The binder covers a patch of helix, strand and loop on TusB, a sulfur relay protein from Vibrio. The patch mixes nonpolar side chains with polar and charged ones.

Target sequence, possibly a single domain: MLHIIKTIDAIEDSLLFSHLDDQFILVEDAVYGLISQKVLNGPIKDHLDHCYALAQDVQARGLDVQSIFKSQLVDFDAFVGLTEMHIQTMTWE

Starting binder, a 113-residue nanobody: QVQLQESGGGLVQAGGSLRLSCAASGNTFRIYIMGWYRQAPGKEREFVAAINIFGYADYADSVKGRFTISRDNAKNTVYLQMNSLKPEDTAVYYCASGFDSYWGQGTQVTVSS

Modelled complex:
């Protein structure tokens, strides 16, 4: 399952319902989670190696891309690729 | 769960090249950002490189232009091509899930002058 997470507050709920083969993408305001030490030291810590952020939403918010690894950023084409890897998607707000 | 096994380390002269391999077992390799870390004696572990499932890579400044990370998802394998090696690159190199959640046992790289 791909989890599409729109807010920081929804991150923990998506992790609670996740399974071994699930992936996560932070979109909209949830992308602020990747520059928050409080969020990064929380439950998401063990999922960062299969958690992405939509590059367009990072750029639109003026976030410093030097503080976010390129390997965690995906463009729209890679986002489509993530959706194609999974039978189901779930959106969290 | 991911189990990681590094290979390809050894002794090489400065300016030489090595290619490290990391064989992953388990069903989660295909979704993971994968990486390489290194630790020299008496120093903290440092980030070397990471690569996502789409092939986008990050490198530490100290290795940019000399090292190349790659992955073969069909073989569940990550590679580190190391060129223009310097004595400062001497370390144990660890394959890891990209942000050090799972670790291999490491492979020694020694660069002599």
């Amino acid at each position: 399952m791909l989890h599409i997470i729109k807010t920081i507050d929804a991150i923990e709920d998506s992790l609670l319902f996740s399974h071994l083969d699930d992936q996560f993408i932070l979109v909209e305001d949830a992308v602020y989670g990747l520059i928050s030490q409080k969020v990064l030291n929380g439950p998401i810590k063990d999922h960062l190696d299969h958690c992405y952020a939509l590059a367009q939403d990072v750029q639109a918010r003026g976030l410093d891309v030097q503080s976010i690894f390129k390997s965690q950023l995906v463009d729209f084409d890679a986002f489509v690729g993530l959706t194609e890897m999974h039978i189901q998607t779930m959106t969290w707000e | 769960q991911v189990q990681l096994q590094e290979s390809g380390g050894g002794l090489v002269q400065a300016g030489g090249s090595l290619r490290l391999s990391c064989a992953a077992s388990g069903n989660t390799f295909r979704i993971y950002i994968m990486g390489w870390y290194r630790q020299a004696p008496g120093k903290e572990r440092e980030f070397v490189a990471a690569i996502n499932i789409f092939g986008y890579a990050d490198y530490a400044d100290s290795v940019k232009g000399r090292f190349t990370i790659s992955r073969d998802n069909a073989k569940n394998t990550v590679y580190l091509q190391m060129n223009s090696l310097k004595p400062e690159d001497t370390a144990v190199y660890y394959c890891a899930s990209g942000f050090d959640s799972y670790w291999g046992q490491g492979t020694q790289v020694t660069v002599s002058s």

Every structure and binding outcome here is a computational prediction, and none has been measured. Numbering is sequential along each chain and follows no antibody scheme. Mutations are always in the binder, and the target's residues are labelled as such. Each variant is built from and compared with the incumbent, the best design so far.

The first variant is T28S/I33R/G55R. In CDR1, T28 grazes target D21, while I33 packs against target D49, Y52, S71 and Q72 and shares a backbone hydrogen bond with that aspartate. G55, in CDR2, has no steady contact. Predicted binding deteriorates sharply. No reliable binding pose emerges, and the three mutations cannot be judged separately.

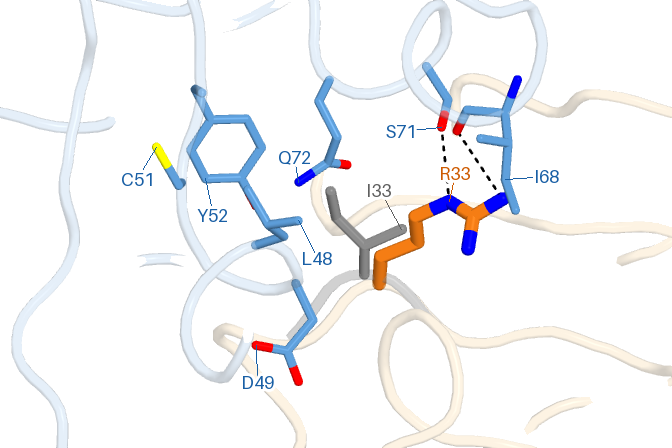
I33R near target D49, Y52, I68 and S71, with the old side chain gray, the new one orange and target residues blue. Each close-up shows one of several predicted models, with close polar atoms joined by dashes; some don't hold up in repeat predictions, and the text doesn't count them.

Next comes I31L/I53R. I31 lies against target D21 and Q23, hydrogen bonding to the latter through its backbone, and I53 rests on target M85. With both mutations in place, modelled binding is much weaker than the incumbent's. The pose is uncertain; a charged arginine may be a poor partner for the nonpolar methionine.

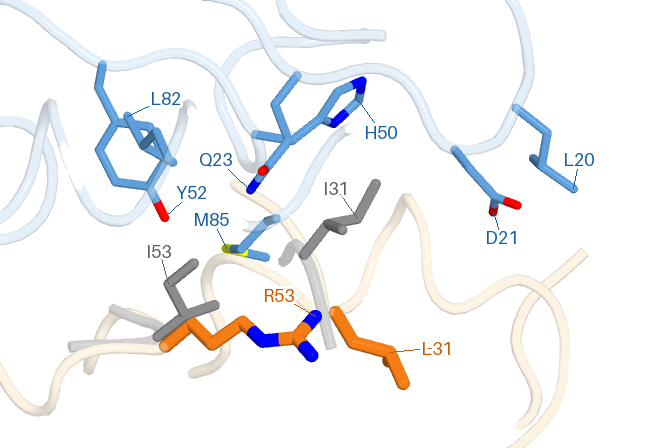
I31L/I53R overlaid on the incumbent's pose, near target D21, Q23 and M85.

N27H/N52Q/D58W spans two loops. N27 brushes target D21. N52 packs on target Y52 and S71 and hydrogen bonds to the serine's backbone, while D58 contacts target F69 and K70 and hydrogen bonds to target K70 and S71. The predicted outcome is a large loss of affinity. The complex is unresolved, perhaps because two short hydrogen-bonding side chains are enlarged at once.

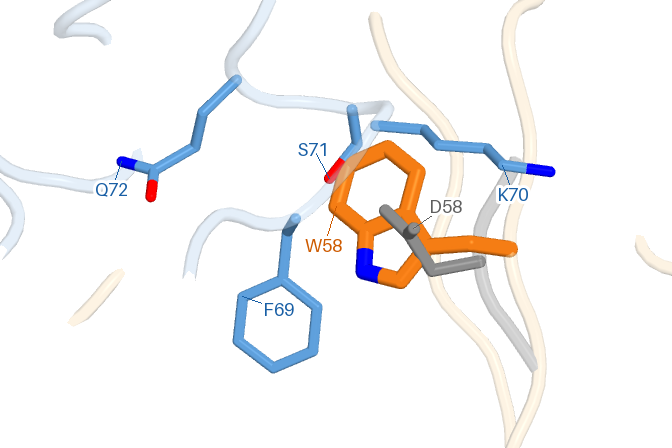
D58W overlaid on the incumbent's pose, near target F69, K70 and S71.

In I53W/F54Y/S101P, the replaced residues are I53 on target M85, F54 on target V74, A78 and L82, and S101 in CDR3, which skims target D46 and D49. Binding probably deteriorates greatly. No dependable pose is found. Extra bulk, a hydroxyl on a nonpolar patch or a proline-constrained loop could each be responsible.

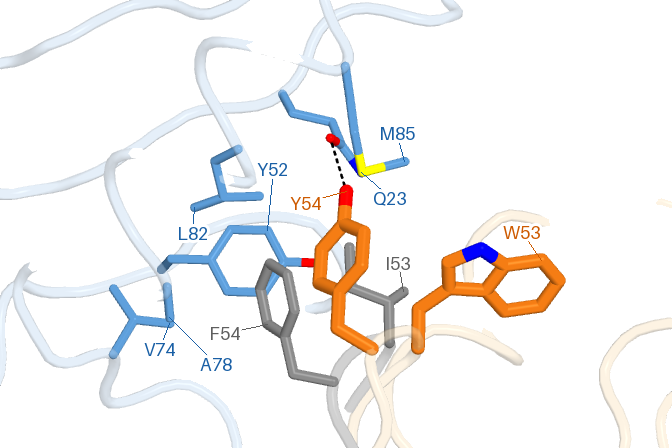
I53W and F54Y near target V74, A78, L82 and M85.

S101D changes only that serine at the edge of target D46 and D49. Binding is expected to be weaker than the incumbent's. The new carboxylate sits close to target D49, so charge repulsion is a likely cause. Elsewhere, I53 gains contact with target Y52, but D58 loses its hydrogen bonds.

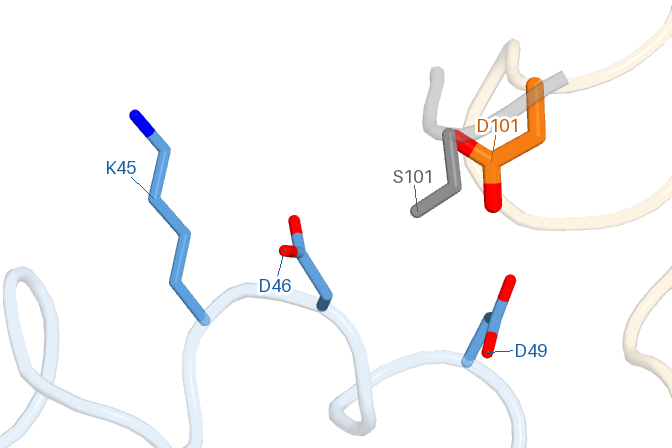
S101D near target K45, D46 and D49.

N52H replaces the asparagine that touches target Y52 and bonds to the backbone of target S71. The prediction is a steep fall in affinity. The binder has no convincing placement, suggesting that a ring cannot reproduce the small amide's hydrogen-bond geometry.

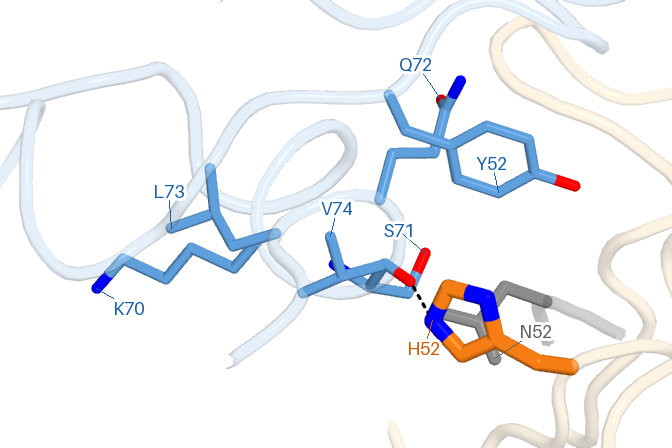
N52H near target Y52, S71 and L73.

Y32F/D58Q alters Y32, which packs on target D49 and H50, and D58, with its bonds to target K70 and S71. Computed binding deteriorates markedly. Without a trustworthy pose, the missing hydroxyl and the longer, neutral side chain are both possible causes.

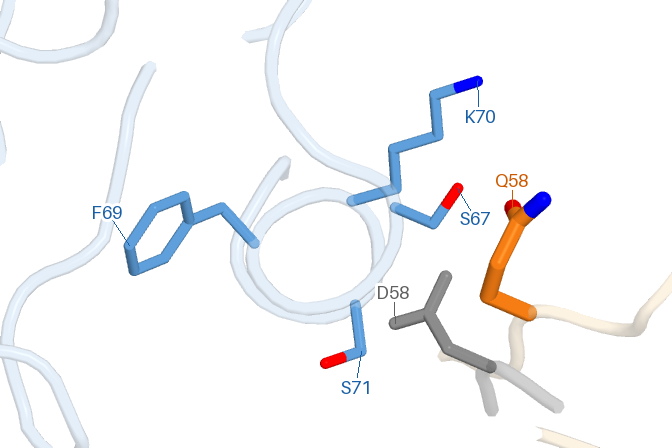
D58Q near target S67, F69, K70 and S71.

I31L/Y32W/D58G revisits I31 at target D21 and Q23, Y32 at target D49 and H50, and D58 at target F69 through S71. Modelled binding is stronger, and this variant becomes the incumbent. L31 keeps its backbone bond to target Q23 and adds one to target Y52, whereas W32 and G58 make only glancing contact. New hydrogen bonds link N52 to the backbone of target L73, Y56 to target D75, and the Y59 backbone to target S67. Glycine may let CDR2 settle closer, although no single mutation can be credited.

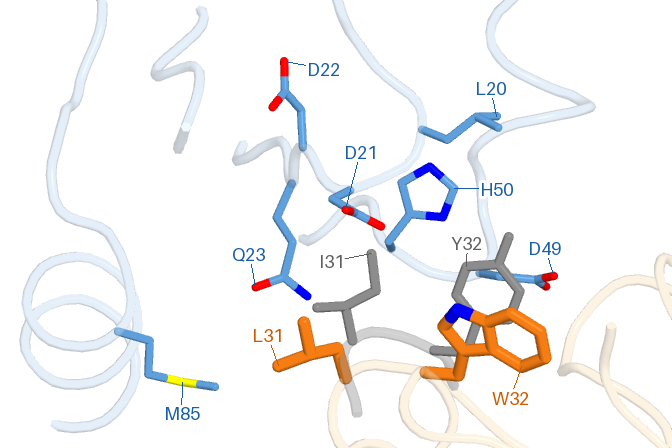
I31L and Y32W near target Q23, D49 and H50.

W32Y/I33R/Y56S changes W32, which grazes target D49; I33, set among target D49, Y52, S71 and Q72; and Y56, which packs on target V74 and D75 and hydrogen bonds to the latter. A large loss of affinity is predicted. R33 bonds to target S71 and the backbone of target I68, and S56 to the backbone of target L73. However, Y32 has no steady contact and L31 releases target Q23 and Y52. The new bonds may not repay the lost aromatic packing.

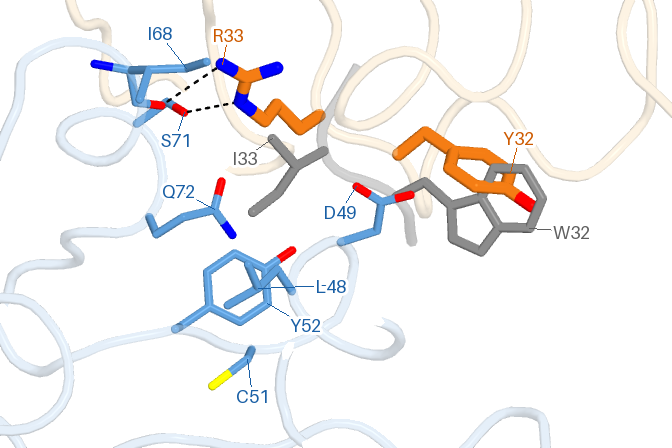
W32Y and I33R near target D49, I68 and S71.

Y56K/S97E replaces Y56, at target V74 and D75, and S97, which hydrogen bonds to target D49. Binding probably deteriorates severely. The pose is undetermined. Lysine might suit an acidic neighbour but removes the ring, and glutamate would bring like charge toward target D49.

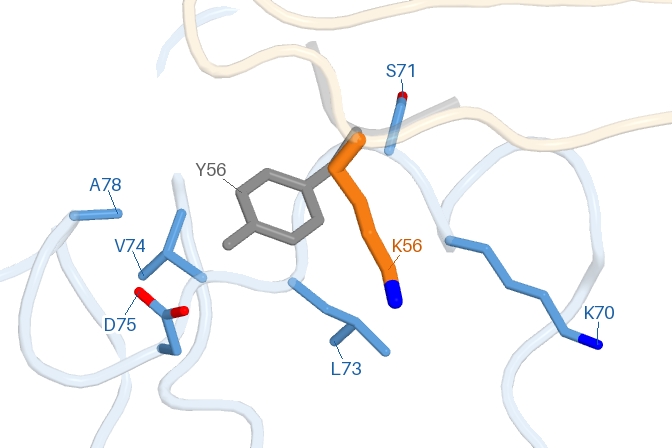
Y56K near target V74, D75 and A78.

In G58N/Y59M/S97Y, G58 lightly touches target S67, K70 and S71, the Y59 backbone bonds to target S67, and S97 bonds to target D49. Computed binding is far weaker than the incumbent's. N58 bonds to the backbone of target S67 and packs on target K70 and S71, but M59 and Y97 lose their predecessors' hydrogen bonds. L31, N52 and F99 also each lose one, suggesting that the larger side chains at 58 and 97 unsettle the fit.

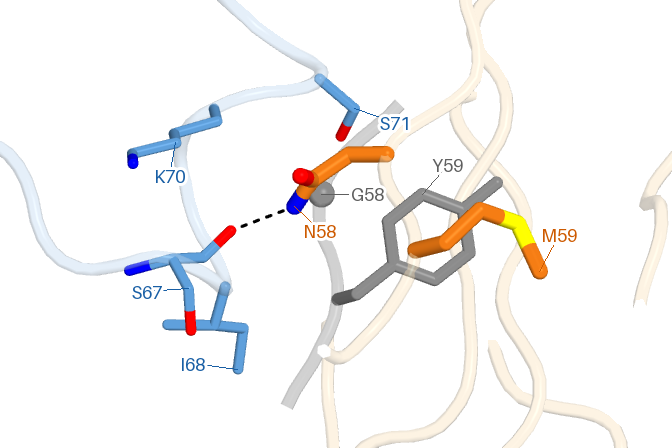
G58N and Y59M near target S67, K70 and S71.

N52Q lengthens the asparagine that now bonds to the backbones of target S71 and L73. The expected outcome is a large drop in affinity. No credible pose remains. Because the amide is retained, side-chain length probably matters here.

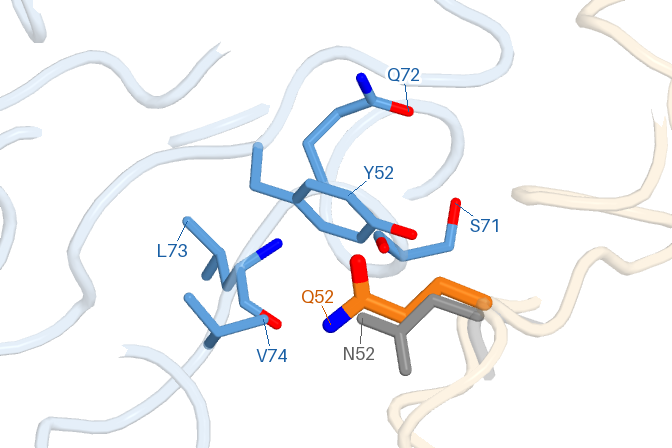
N52Q overlaid on the incumbent's pose, near target Y52, S71 and L73.

I33R alone replaces the isoleucine lying against target D49, Y52, S71 and Q72. Predicted binding improves, making this the incumbent. R33 packs on target D49 and hydrogen bonds to target S71 and the backbone of target I68. Framework residues Y37 and F47 gain contact with target I68 and S67 respectively, and F54 with target Y52, although L31 loses its hold. Arginine's reach and hydrogen-bond donors appear to suit this polar site. The earlier loss with W32Y/I33R/Y56S thus points to one or both companion mutations.

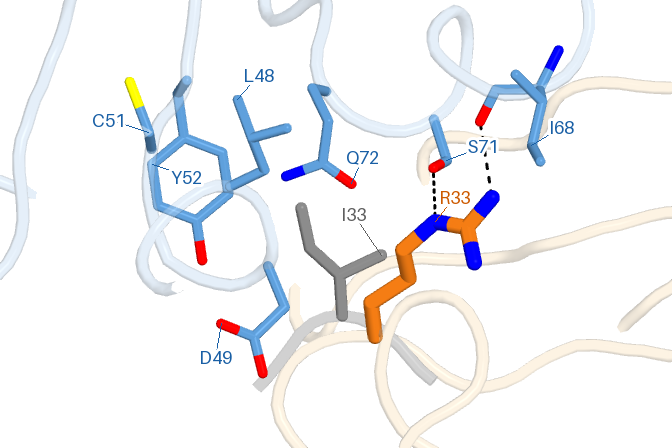
I33R near target D49, I68 and S71.

A50F/G58Y/Y59T changes three CDR2 residues with only faint contacts: A50 with target S71, G58 with target S67, K70 and S71, and Y59 with target S67. Modelled binding is much weaker. The model finds no secure pose, perhaps because two new rings cannot fit where the side chains were minimal.

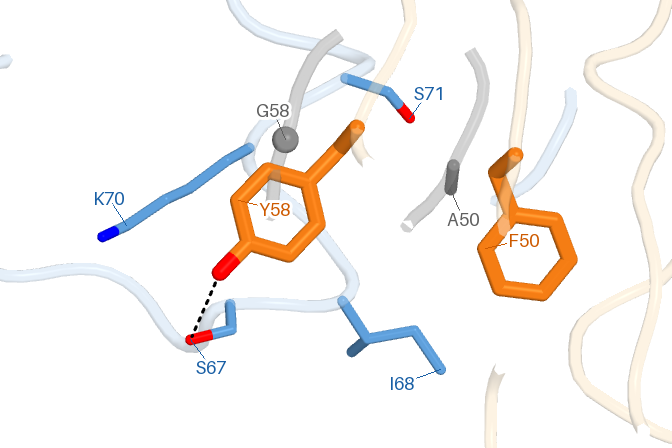
A50F and G58Y near target S67, K70 and S71.

F54G/F99V removes two rings. F54 covers target Y52, A78, L82 and M85, while F99 in CDR3 packs on target L48, D49, I68, F69 and Q72. A large loss of affinity is predicted. G54 loses contact, V99 only brushes target D49, and the binder shifts. R30 forms a salt bridge with target D21 and W32 moves onto target Y52 and A78, but these gains apparently cannot replace the lost hydrophobic packing.

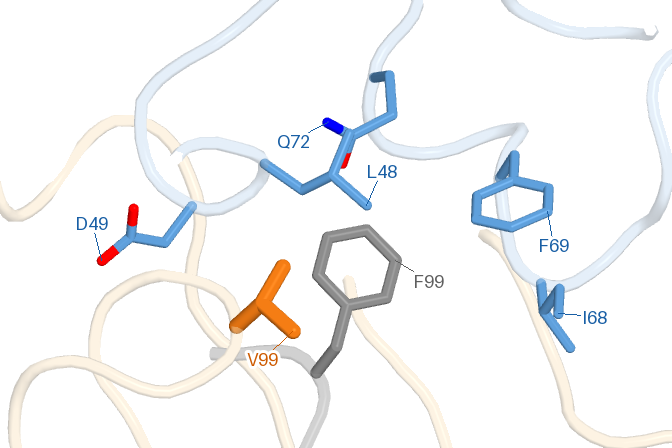
F99V near target L48, D49, I68 and F69.

N52H/F54N alters N52, bonded to the backbone of target S71, and F54 on its largely nonpolar patch. Binding probably deteriorates substantially. H52 packs on target Y52 and S71 without the hydrogen bond, N54 makes no lasting contact, and Y56 lets go of target D75. CDR2 seems to lose both polar and nonpolar support.

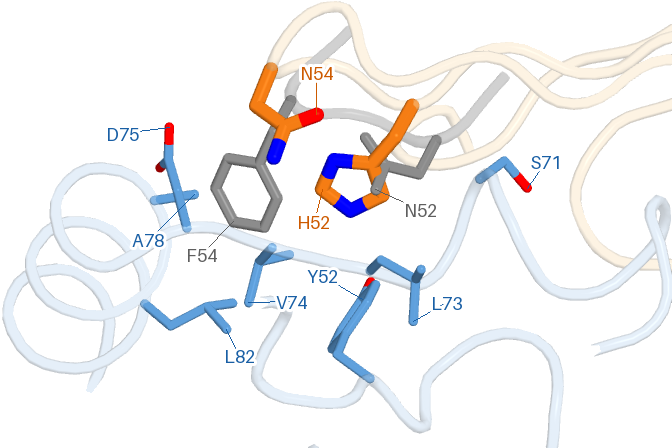
N52H and F54N near target Y52, S71, A78 and L82.

G55R/A57D replaces G55, which has no steady contact, and A57, which skims target K70 and S71. Computed binding is stronger, and the variant becomes the incumbent. R55 remains unengaged and D57 touches as lightly as alanine did, while R30 gains packing on target L20. The contacts do not clearly explain the gain.

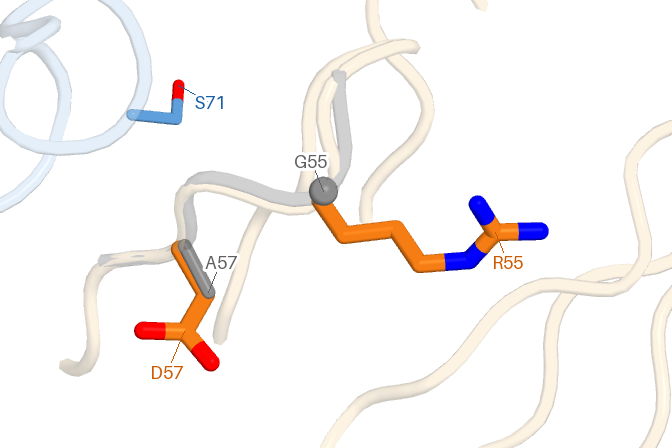
G55R and A57D near target S71.

I53G/G98S changes I53, which now only grazes target Y52, and G98, which grazes target D49. The predicted outcome is a large loss of affinity. G53 has no steady contact, and S98 packs on target D49. L31 and R33 gain contacts, but R30 leaves target L20, F54 leaves target M85 and Y56 leaves target A78. Moving glycine into one loop and out of another may disturb their shapes.

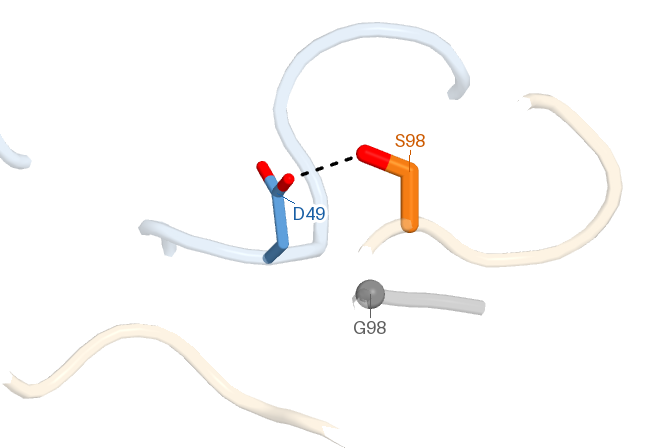
G98S beside target D49.

The best design overall carries I31L/Y32W/I33R/G55R/A57D/D58G. It is predicted to bind far better than the starting nanobody, with a confidently modelled interface.

Final sequence: QVQLQESGGGLVQAGGSLRLSCAASGNTFRLWRMGWYRQAPGKEREFVAAINIFRYDGYADSVKGRFTISRDNAKNTVYLQMNSLKPEDTAVYYCASGFDSYWGQGTQVTVSS

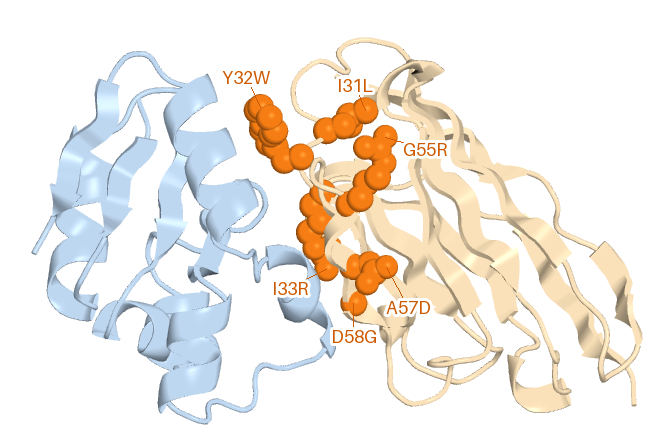
The final complex, with the target pale blue, the binder pale orange and side chains that differ from the start as orange spheres.

The predictions favor aromatic packing around a set of well-placed hydrogen bonds. F54 covers target A78, L82 and M85, F99 sits against target L48, I68 and F69, and Y56 lies over target V74 while bonding to target D75. W32 rests on target D49 and H50, and framework Y37 and F47 meet target I68. Among these rings, the model prefers asparagine at 52, to bond to the backbone of target S71, and arginine at 33, to reach target S71 and the backbone of target I68.

The predictions disfavor added negative charge near target D49 and longer or bulkier replacements for N52. They also argue against stripping the rings from 54, 56 and 99 or putting bulk at 58, although those changes were only tested alongside other mutations.